Designing an antibody Fv against a copper binding protein

The target is a copper binding protein from Candidatus Ishikawaella capsulata, or possibly one domain of it. Its site is a largely helical surface with adjoining loops, where charged side chains surround hydrophobic ones.

Target sequence: MAYLTKEIYLMEVQSAIIVWCTVPDQATAEMLAKETLKEKITTCVTILPHVKSIYLWENNIVTSDELQMLFKGNACHQQELFKLIKKLHPYKLPEIFSILIDSGEAKYLTWLY

Starting Fv: VH: EVQLVESGGGLVQPGGSLRLSCAASGFTFSNKDMHWVRQAPGKGLEWVGLIDPSDGSTIYDPKFQDRATISADNSKNTAYLQMNSLRAEDTAVYYCARYRAVSLDYWGQGTLVTVSS VL: DIQMTQSPSSLSASVGDRVTITCRASRDIKNYLNWYQQKPGKAPKVLIYYAKKLEEGVPSRFSGSGSGTDYTLTISSLQPEDFATYYCLQNYDDLLTFGQGTKVEIK

Here is the predicted structure of the unmutated complex.
């Protein structure tokens, strides 16, 4: 029991997440990707160009041209990642949330960790 | 409670060497670039170089490339600056600073190196 | 090597004045521009990062503006504690470059 308990304690459960964040332009996307990768709190950042955000604001439908960022990495870095993105983001209320990766190809998930 | 503490300053003769230390605490040392910046008395800030402690890679301002060496010891959370062939114009306060989030966000108090005969 | 030209080198102003300090880079630095304040005998302190972002705890009278090669630090209403030397820093490439500094003296 003690032997197994120590081994289980040292083998942390690994979870992968995708953090979603929209940004207004390519320069912001590249800066955020570079800085978050530099701190090693994300492993891979995918940038989807040419997205539109459509929403109600003060009773008007607003359309914004943006880019969608996907920060993929170990869930243990989630709070640091949120803080760094918020610190660098040009918006006062940026879109920042995470989605748990339920499953994936084993070698790819191991690389994300 | 990030802290950076430089040490190793003092009086050095021309042609001599210095080895400065920057002891870090309150953050993950191995994934933050550490920078050295100096300031001669009454003068502006001058960037010397940096180290990435995760892989030991370094970048220097060309004017120091041939006589400065920056290193790091992750087991001690400490960065070092070695400079050789010192001259009077190397008299300065030497700072270490942490790079994070597009800035040098924390600086040590500095250590004075005086090069005089 | 990116060169930074900061102006003016010094200025005198009264409490309440609007103060403007400029930096020009030798090429487009894509908003990778910091502003630092240094008081005598102290280490520099970051005020503004990424051209316009205000560091936490820095008074809102400080603001950054500009893009490309031309950047400005503005102090909207100078206070006695703003007596200091101000530096810009580019960190667009791997070789960081400070401006020469601007000494702000209170009349």
């Amino acid at each position: 029991m003690a032997y197994l308990t120590k081994e289980i304690y040292l083998m942390e459960v690994q979870s992968a997440i995708i953090v979603w964040c929209t940004v207004p332009d390519q320069a912001t996307a590249e800066m955020l990707a570079k800085e978050t990768l530099k701190e090693k709190i994300t492993t891979c950042v995918t940038i989807l160009p040419h997205v539109k955000s459509i929403y109600l604001w003060e009773n008007n439908i607003v359309t914004s041209d943006e880019l969608q960022m996907l920060f993929k990495g170990n869930a243990c870095h989630q709070q640091e990642l949120f803080k760094l993105i918020k610190k660098l983001h040009p918006y006062k209320l940026p879109e920042i949330f995470s989605i748990l990766i339920d499953s994936g190809e084993a070698k790819y998930l191991t690389w994300l960790y | 409670e990030v802290q950076l503490v430089e040490s190793g300053g003092g009086l050095v003769q021309p042609g001599g060497s210095l080895r400065l230390s920057c002891a870090a605490s309150g953050f993950t040392f191995s994934n933050k670039d550490m920078h050295w910046v100096r300031q001669a008395p009454g003068k502006g800030l001058e960037w010397v170089g940096l180290i990435d402690p995760s892989d030991g890679s370094t970048i220097y301002d060309p004017k120091f490339q041939d006589r400065a060496t920056i290193s790091a010891d992750n087991s001690k959370n400490t960065a070092y600056l070695q400079m050789n062939s010192l001259r009077a114009e190397d008299t300065a306060v030497y700072y270490c600073a942490r790079y994070r989030a597009v800035s040098l966000d924390y600086w040590g108090q500095g250590t004075l190196v005086t090069v005089s005969s | 090597d990116i060169q930074m030209t900061q102006s003016p080198s010094s200025l005198s102003a009264s409490v309440g004045d609007r103060v403007t300090i400029t930096c020009r880079a030798s090429r487009d630095i894509k908003n990778y521009l910091n502003w630092y304040q240094q008081k005598p005998g102290k280490a520099p302190k970051v005020l503004i990062y990424y051209a316009k972002k205000l560091e936490e705890g820095v008074p809102s009278r400080f603001s950054g503006s500009g893009s490309g090669t031309d950047y400005t630090l503005t102090i909207s209403s100078l206070q006695p504690e703003d007596f200091a030397t101000y530096y810009c820093l580019q960190n667009y490439d791997d070789l960081l470059t400070f401006g020469q500094g601007t000494k702000v003296e209170i009349k």

Numbering runs sequentially along each chain rather than following an antibody scheme. All structures and binding changes here are computed, not measured.

At the start, heavy-chain CDR-H3 lies against target M31, E35, K38, E39, K87 and L88, while the light chain meets target M31 and K87 through H89. Each design is compared with the parent sequence, the best one so far.

1. With heavy-chain A101→Y, predicted binding comes out much weaker than for the parent sequence. The alanine, in CDR-H3, nestles against target K87 and L88. The tyrosine variant cannot be placed reliably, so its contacts are unknown, but the space may be too tight for a ring.

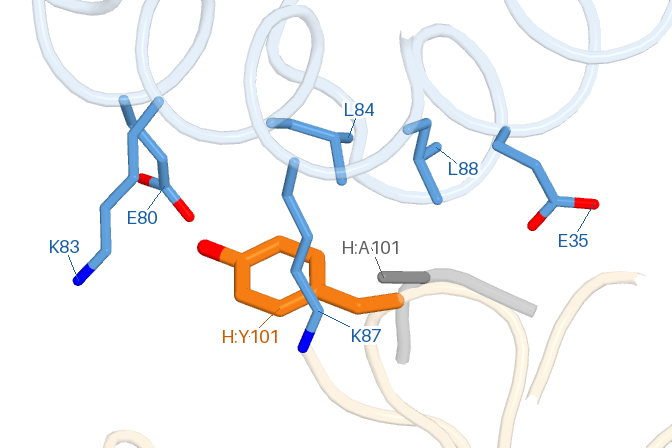
Heavy-chain A101→Y near target E35, K87 and L88, with the old side chain gray, the new one orange and target residues blue. Dashes in these pictures mark polar contacts in a single prediction; the text follows the consensus of the predictions, so the two can differ.

2. After heavy-chain V102→K, the binder is expected to show a large loss in affinity. The valine, also in CDR-H3, rests against target M31, E35 and L88. Lysine might seem a partner for E35, yet no dependable pose emerges. A long, charged side chain probably fits poorly between the methionine and leucine.

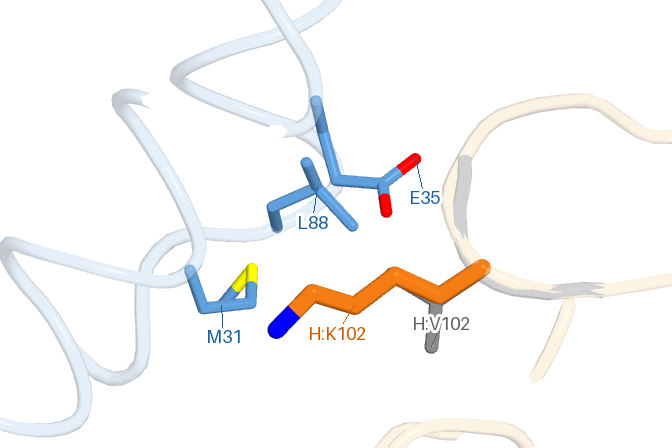
Heavy-chain V102→K, laid onto the earlier pose, with target M31, E35 and L88.

3. Predicted affinity following heavy-chain V102→T turns out lower. Threonine keeps valine's branched shape but swaps a methyl for a hydroxyl, which could weaken the contact with target M31 and L88 in this parent sequence. The variant's pose is uncertain, so that remains a guess.

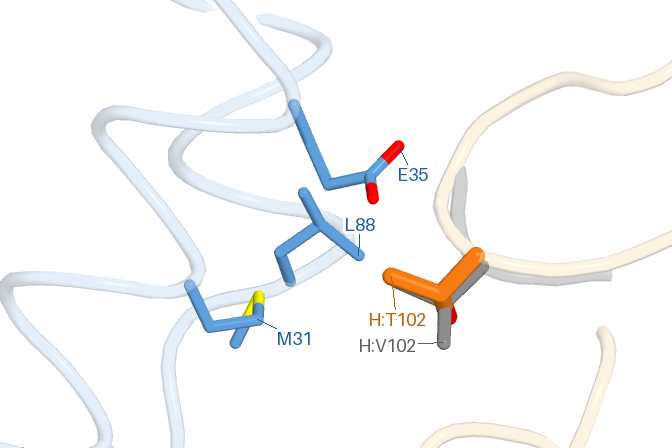
Heavy-chain V102→T beside target M31, E35 and L88.

4. With heavy-chain R100→Y, modelled binding comes out much stronger. The CDR-H3 arginine forms a salt bridge with target E39, whereas tyrosine lies against E39 and also reaches L84 and K87. Heavy-chain K32 gains salt bridges to target E39 and E80, while heavy-chain N31 loses its hydrogen bond to the E39 backbone. The ring seems to cover nonpolar surface as the lysine takes over the charge pairing. This design becomes the parent sequence.

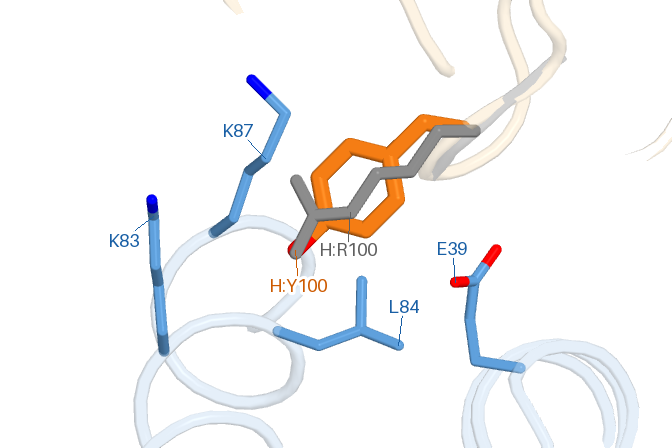
Heavy-chain R100→Y with target E39, K83, L84 and K87.

5. After heavy-chain S54→E and A101→G with light-chain D94→S, the binder is predicted to lose much of its affinity. In the parent sequence, S54 of CDR-H2 hydrogen-bonds to target K40, A101 touches target K87 and L88, and D94 of CDR-L3 has no lasting contact. Glycine removes a methyl and may loosen the loop, but without a reliable pose or separate edits, the cause stays open.

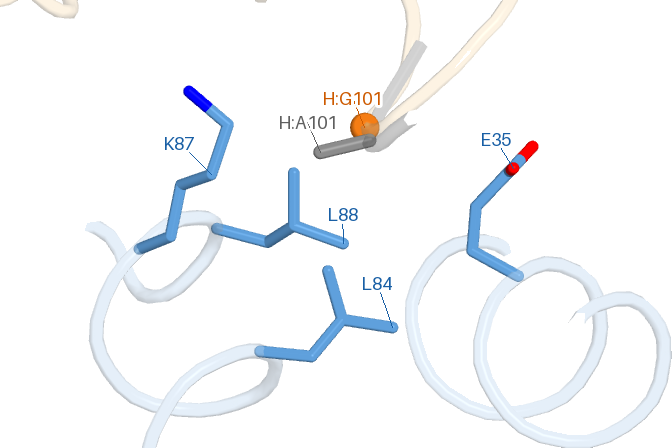
Heavy-chain A101→G with target E35, L84, K87 and L88.

6. Computed affinity following heavy-chain Y100→L turns out far lower, and the complex has no trustworthy pose. Leucine is hydrophobic but shorter than tyrosine and not flat. Spanning target E39, L84 and K87 appears to take more than hydrophobicity alone.

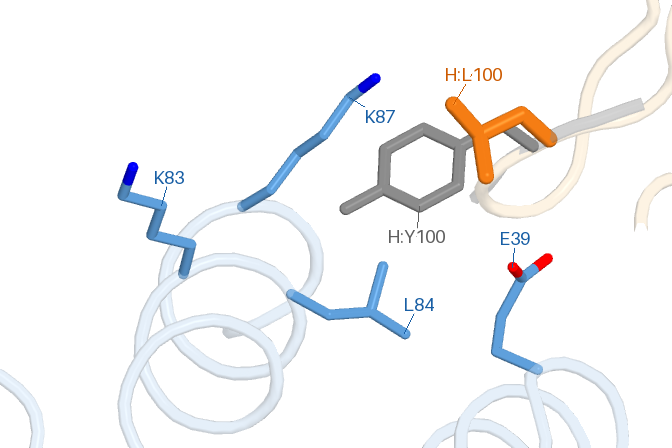
Heavy-chain Y100→L among target E39, K83, L84 and K87.

7. With heavy-chain A101→V, predicted binding comes out much weaker. The variant's placement is unresolved, but valine, like tyrosine, adds bulk where alanine meets target K87 and L88. Even a modest enlargement seems too much here.

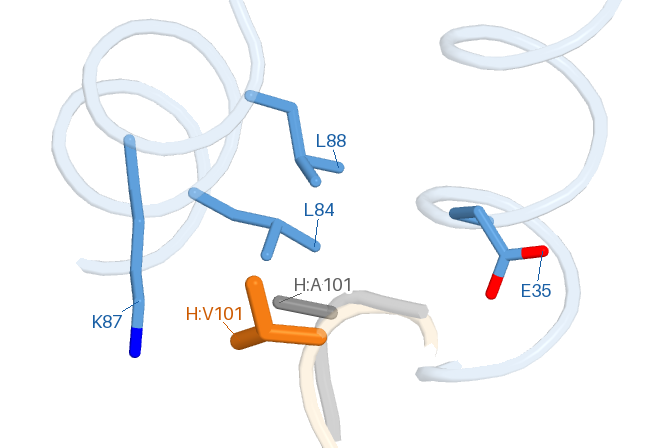
Heavy-chain A101→V near target E35, L84, K87 and L88.

8. After heavy-chain N31→S, the binder is expected to roughly match the parent sequence in affinity. This CDR-H1 asparagine only grazes target K38, E39 and K40, and serine grazes just E39, so little seems at stake. The salt bridge from heavy-chain K32 to target E80 disappears at no evident cost. The edit is not kept.

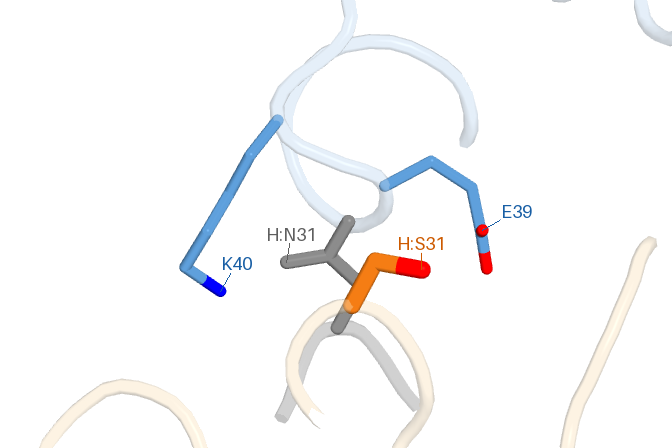
Heavy-chain N31→S beside target E39 and K40.

9. Modelled affinity following light-chain Y32→Q, K53→E and E55→V turns out far lower. In the parent sequence, Y32 of CDR-L1 leans on target M31. In CDR-L2, K53 hydrogen-bonds to the target H89 backbone and E55 pairs with target K87. The edits remove the ring, the donor and the acid behind those contacts, but no firm pose results and their shares cannot be separated.

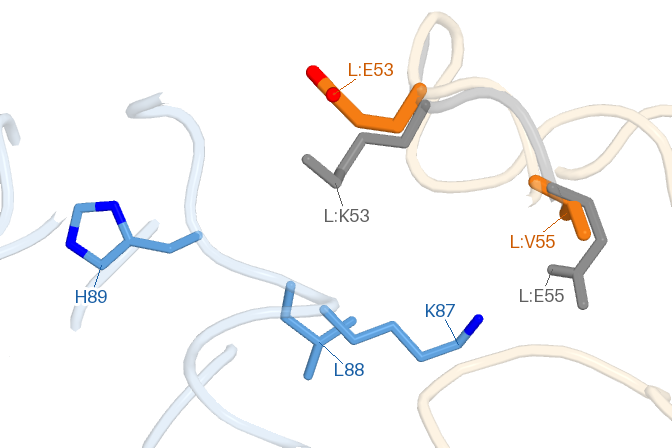
Light-chain K53→E and E55→V, laid onto the earlier pose, with target K87, L88 and H89.

10. With heavy-chain K32→Y and A101→Y plus light-chain E55→Q, computed binding comes out much weaker. The edits remove the charges that pair with target E39, E80 and K87, and repeat the substitution from design 1. Any of these could contribute, and the uncertain pose does not distinguish them.

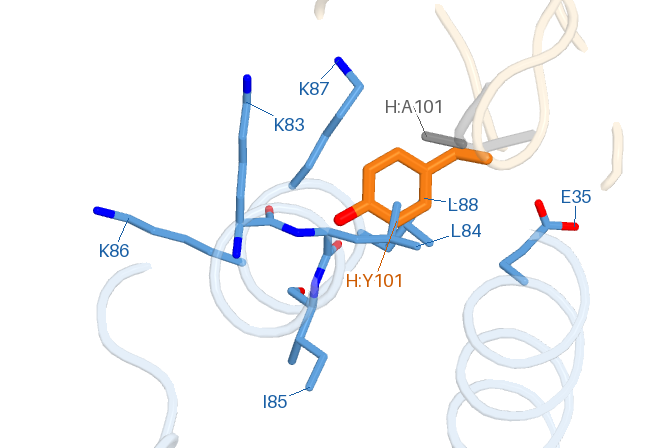
Heavy-chain A101→Y, laid onto the earlier pose, with target E35 and K83 through L88.

11. After heavy-chain Y100→D with light-chain Y50→E and Y92→W, the binder is predicted to show a large loss in affinity. Aspartate puts a negative charge near target E39, and glutamate replaces a CDR-L2 ring that rests on target M31. Y92, in CDR-L3, only brushes target K34. Repulsion and lost packing are plausible, though the variant cannot be positioned with confidence and no edit is isolated.

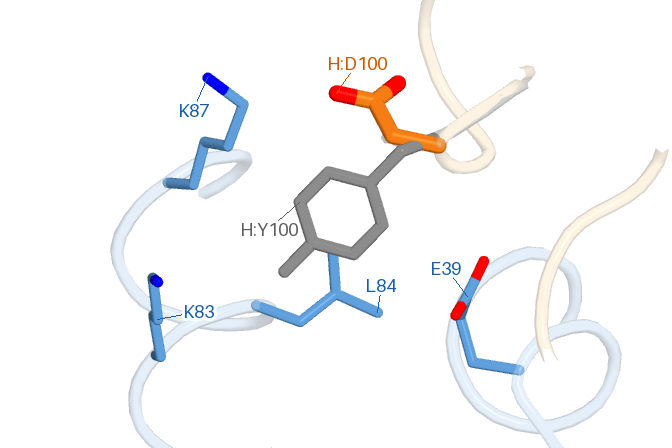
Heavy-chain Y100→D, laid onto the earlier pose, with target E39, K83, L84 and K87.

12. Predicted affinity following heavy-chain S54→H and A101→V with light-chain Y92→L turns out far lower, again without a dependable pose. The edits alter contacts with target K40, K87 and L88, and the slight touch on K34. Because A101→V alone fares badly in design 7, we learn little about the other two.

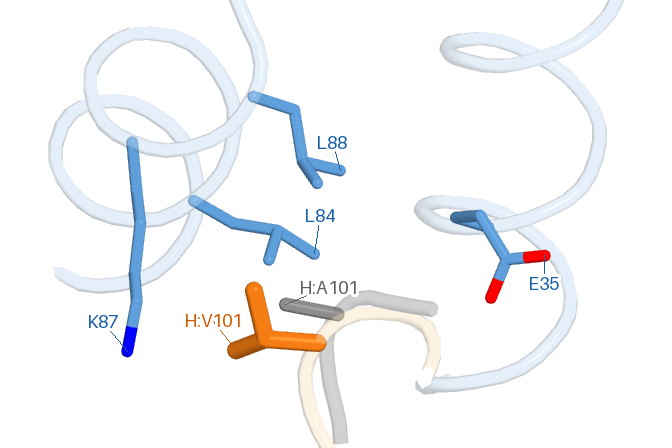
Heavy-chain A101→V alongside target E35, L84, K87 and L88.

13. With heavy-chain V102→T, now in a parent sequence carrying Y100, modelled binding comes out stronger. Threonine keeps valine's contacts with target M31 and E35, including a backbone hydrogen bond to E35, but lets go of L88. Light-chain Y92 gains a backbone hydrogen bond to target K34, while heavy-chain K32 loses its bridge to target E80.

The same edit is unfavorable in design 3, and the two parent sequences differ only at heavy-chain position 100. Tyrosine there may settle the loop so that threonine fits, although the contacts do not fully explain the reversal. This design becomes the parent sequence.

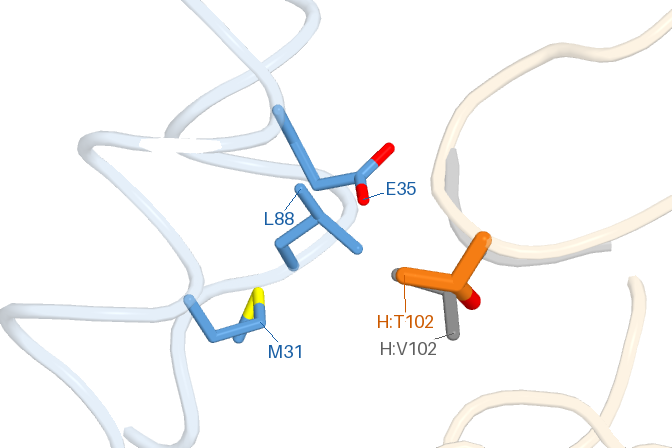
Heavy-chain V102→T with target M31, E35 and L88.

14. After heavy-chain S30→T and N31→K with light-chain N91→T, the binder is expected to show a gain in affinity. Where N31 only skims target E39, lysine lies along I41, hydrogen-bonds to H77 and forms a salt bridge with E80. Heavy-chain T30 makes a faint new contact with target K40, and light-chain position 91 stays in slight contact with target K34. The lysine's reach and charge offer the likeliest explanation, but no design isolates it. All three edits enter the parent sequence.

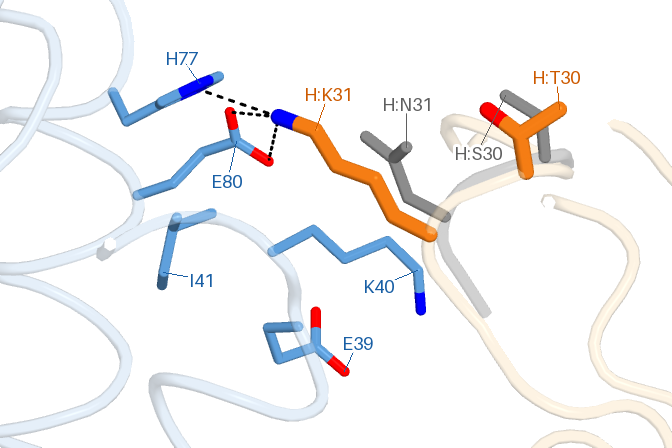
Heavy-chain N31→K and S30→T with target E39, K40, I41, H77 and E80.

15. Computed affinity following heavy-chain D33→E turns out essentially unchanged. Both acids form a salt bridge from CDR-H1 to target K38, whose flexible side chain presumably accommodates the extra length. The parent sequence keeps aspartate.

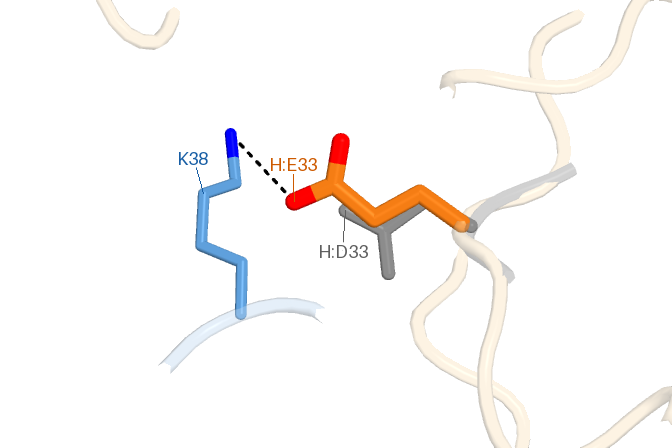
Heavy-chain D33→E beside target K38.

16. With light-chain Y92→F, predicted binding comes out about equal to that of the parent sequence. The hydrogen bond to target K34 uses the binder's backbone and survives, so the tyrosine hydroxyl appears dispensable. The edit is not kept.

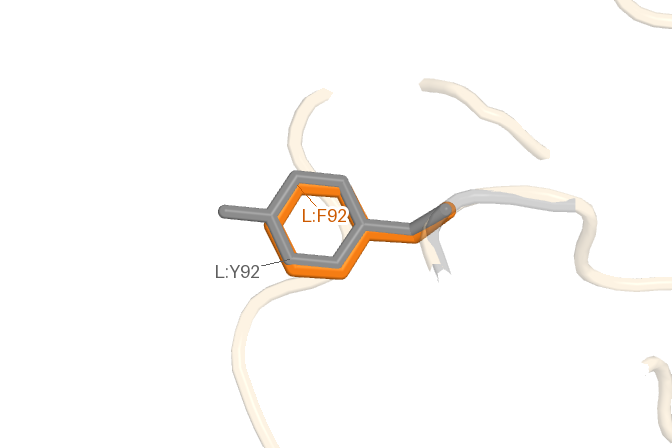
Light-chain Y92→F, with no target residue near enough to be drawn.

The best overall is design 14, which carries heavy-chain S30→T, N31→K, R100→Y and V102→T, plus light-chain N91→T. Its modelled interface is confident, and it is predicted to bind much more strongly than the starting Fv.

Final Fv: VH: EVQLVESGGGLVQPGGSLRLSCAASGFTFTKKDMHWVRQAPGKGLEWVGLIDPSDGSTIYDPKFQDRATISADNSKNTAYLQMNSLRAEDTAVYYCARYYATSLDYWGQGTLVTVSS VL: DIQMTQSPSSLSASVGDRVTITCRASRDIKNYLNWYQQKPGKAPKVLIYYAKKLEEGVPSRFSGSGSGTDYTLTISSLQPEDFATYYCLQTYDDLLTFGQGTKVEIK

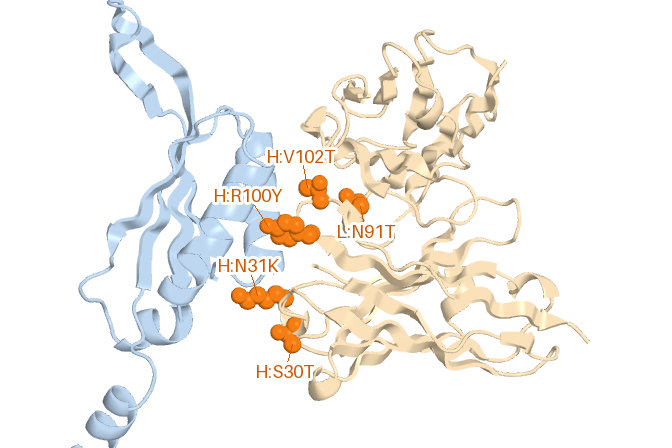
The final complex, with the target pale blue, the binder pale orange and side chains that differ from the start as orange spheres.

What, then, does this target want? The predictions favor a closely fitted CDR-H3 at the center: heavy-chain Y99 against target E35 and K38, an aromatic Y100 across E39, L84 and K87, and a small A101 against K87 and L88. Heavy-chain position 102 suits a compact, branched side chain, with threonine preferred only alongside Y100.

Around this center, the favored design matches charges. Heavy-chain K31 and K32 meet target E80 and E39, either acid at heavy-chain 33 meets K38, heavy-chain D52 meets K40, and light-chain E55 meets K87. Light-chain Y32 and Y50 cover target M31, while light-chain Y49 and K53 hydrogen-bond to the target backbone at K87 and H89. Most of these are not tested singly, so their individual worth is less certain.

The predictions argue against enlarging heavy-chain A101, placing lysine at heavy-chain 102, trading heavy-chain Y100 for leucine, and stripping several light-chain contacts at once.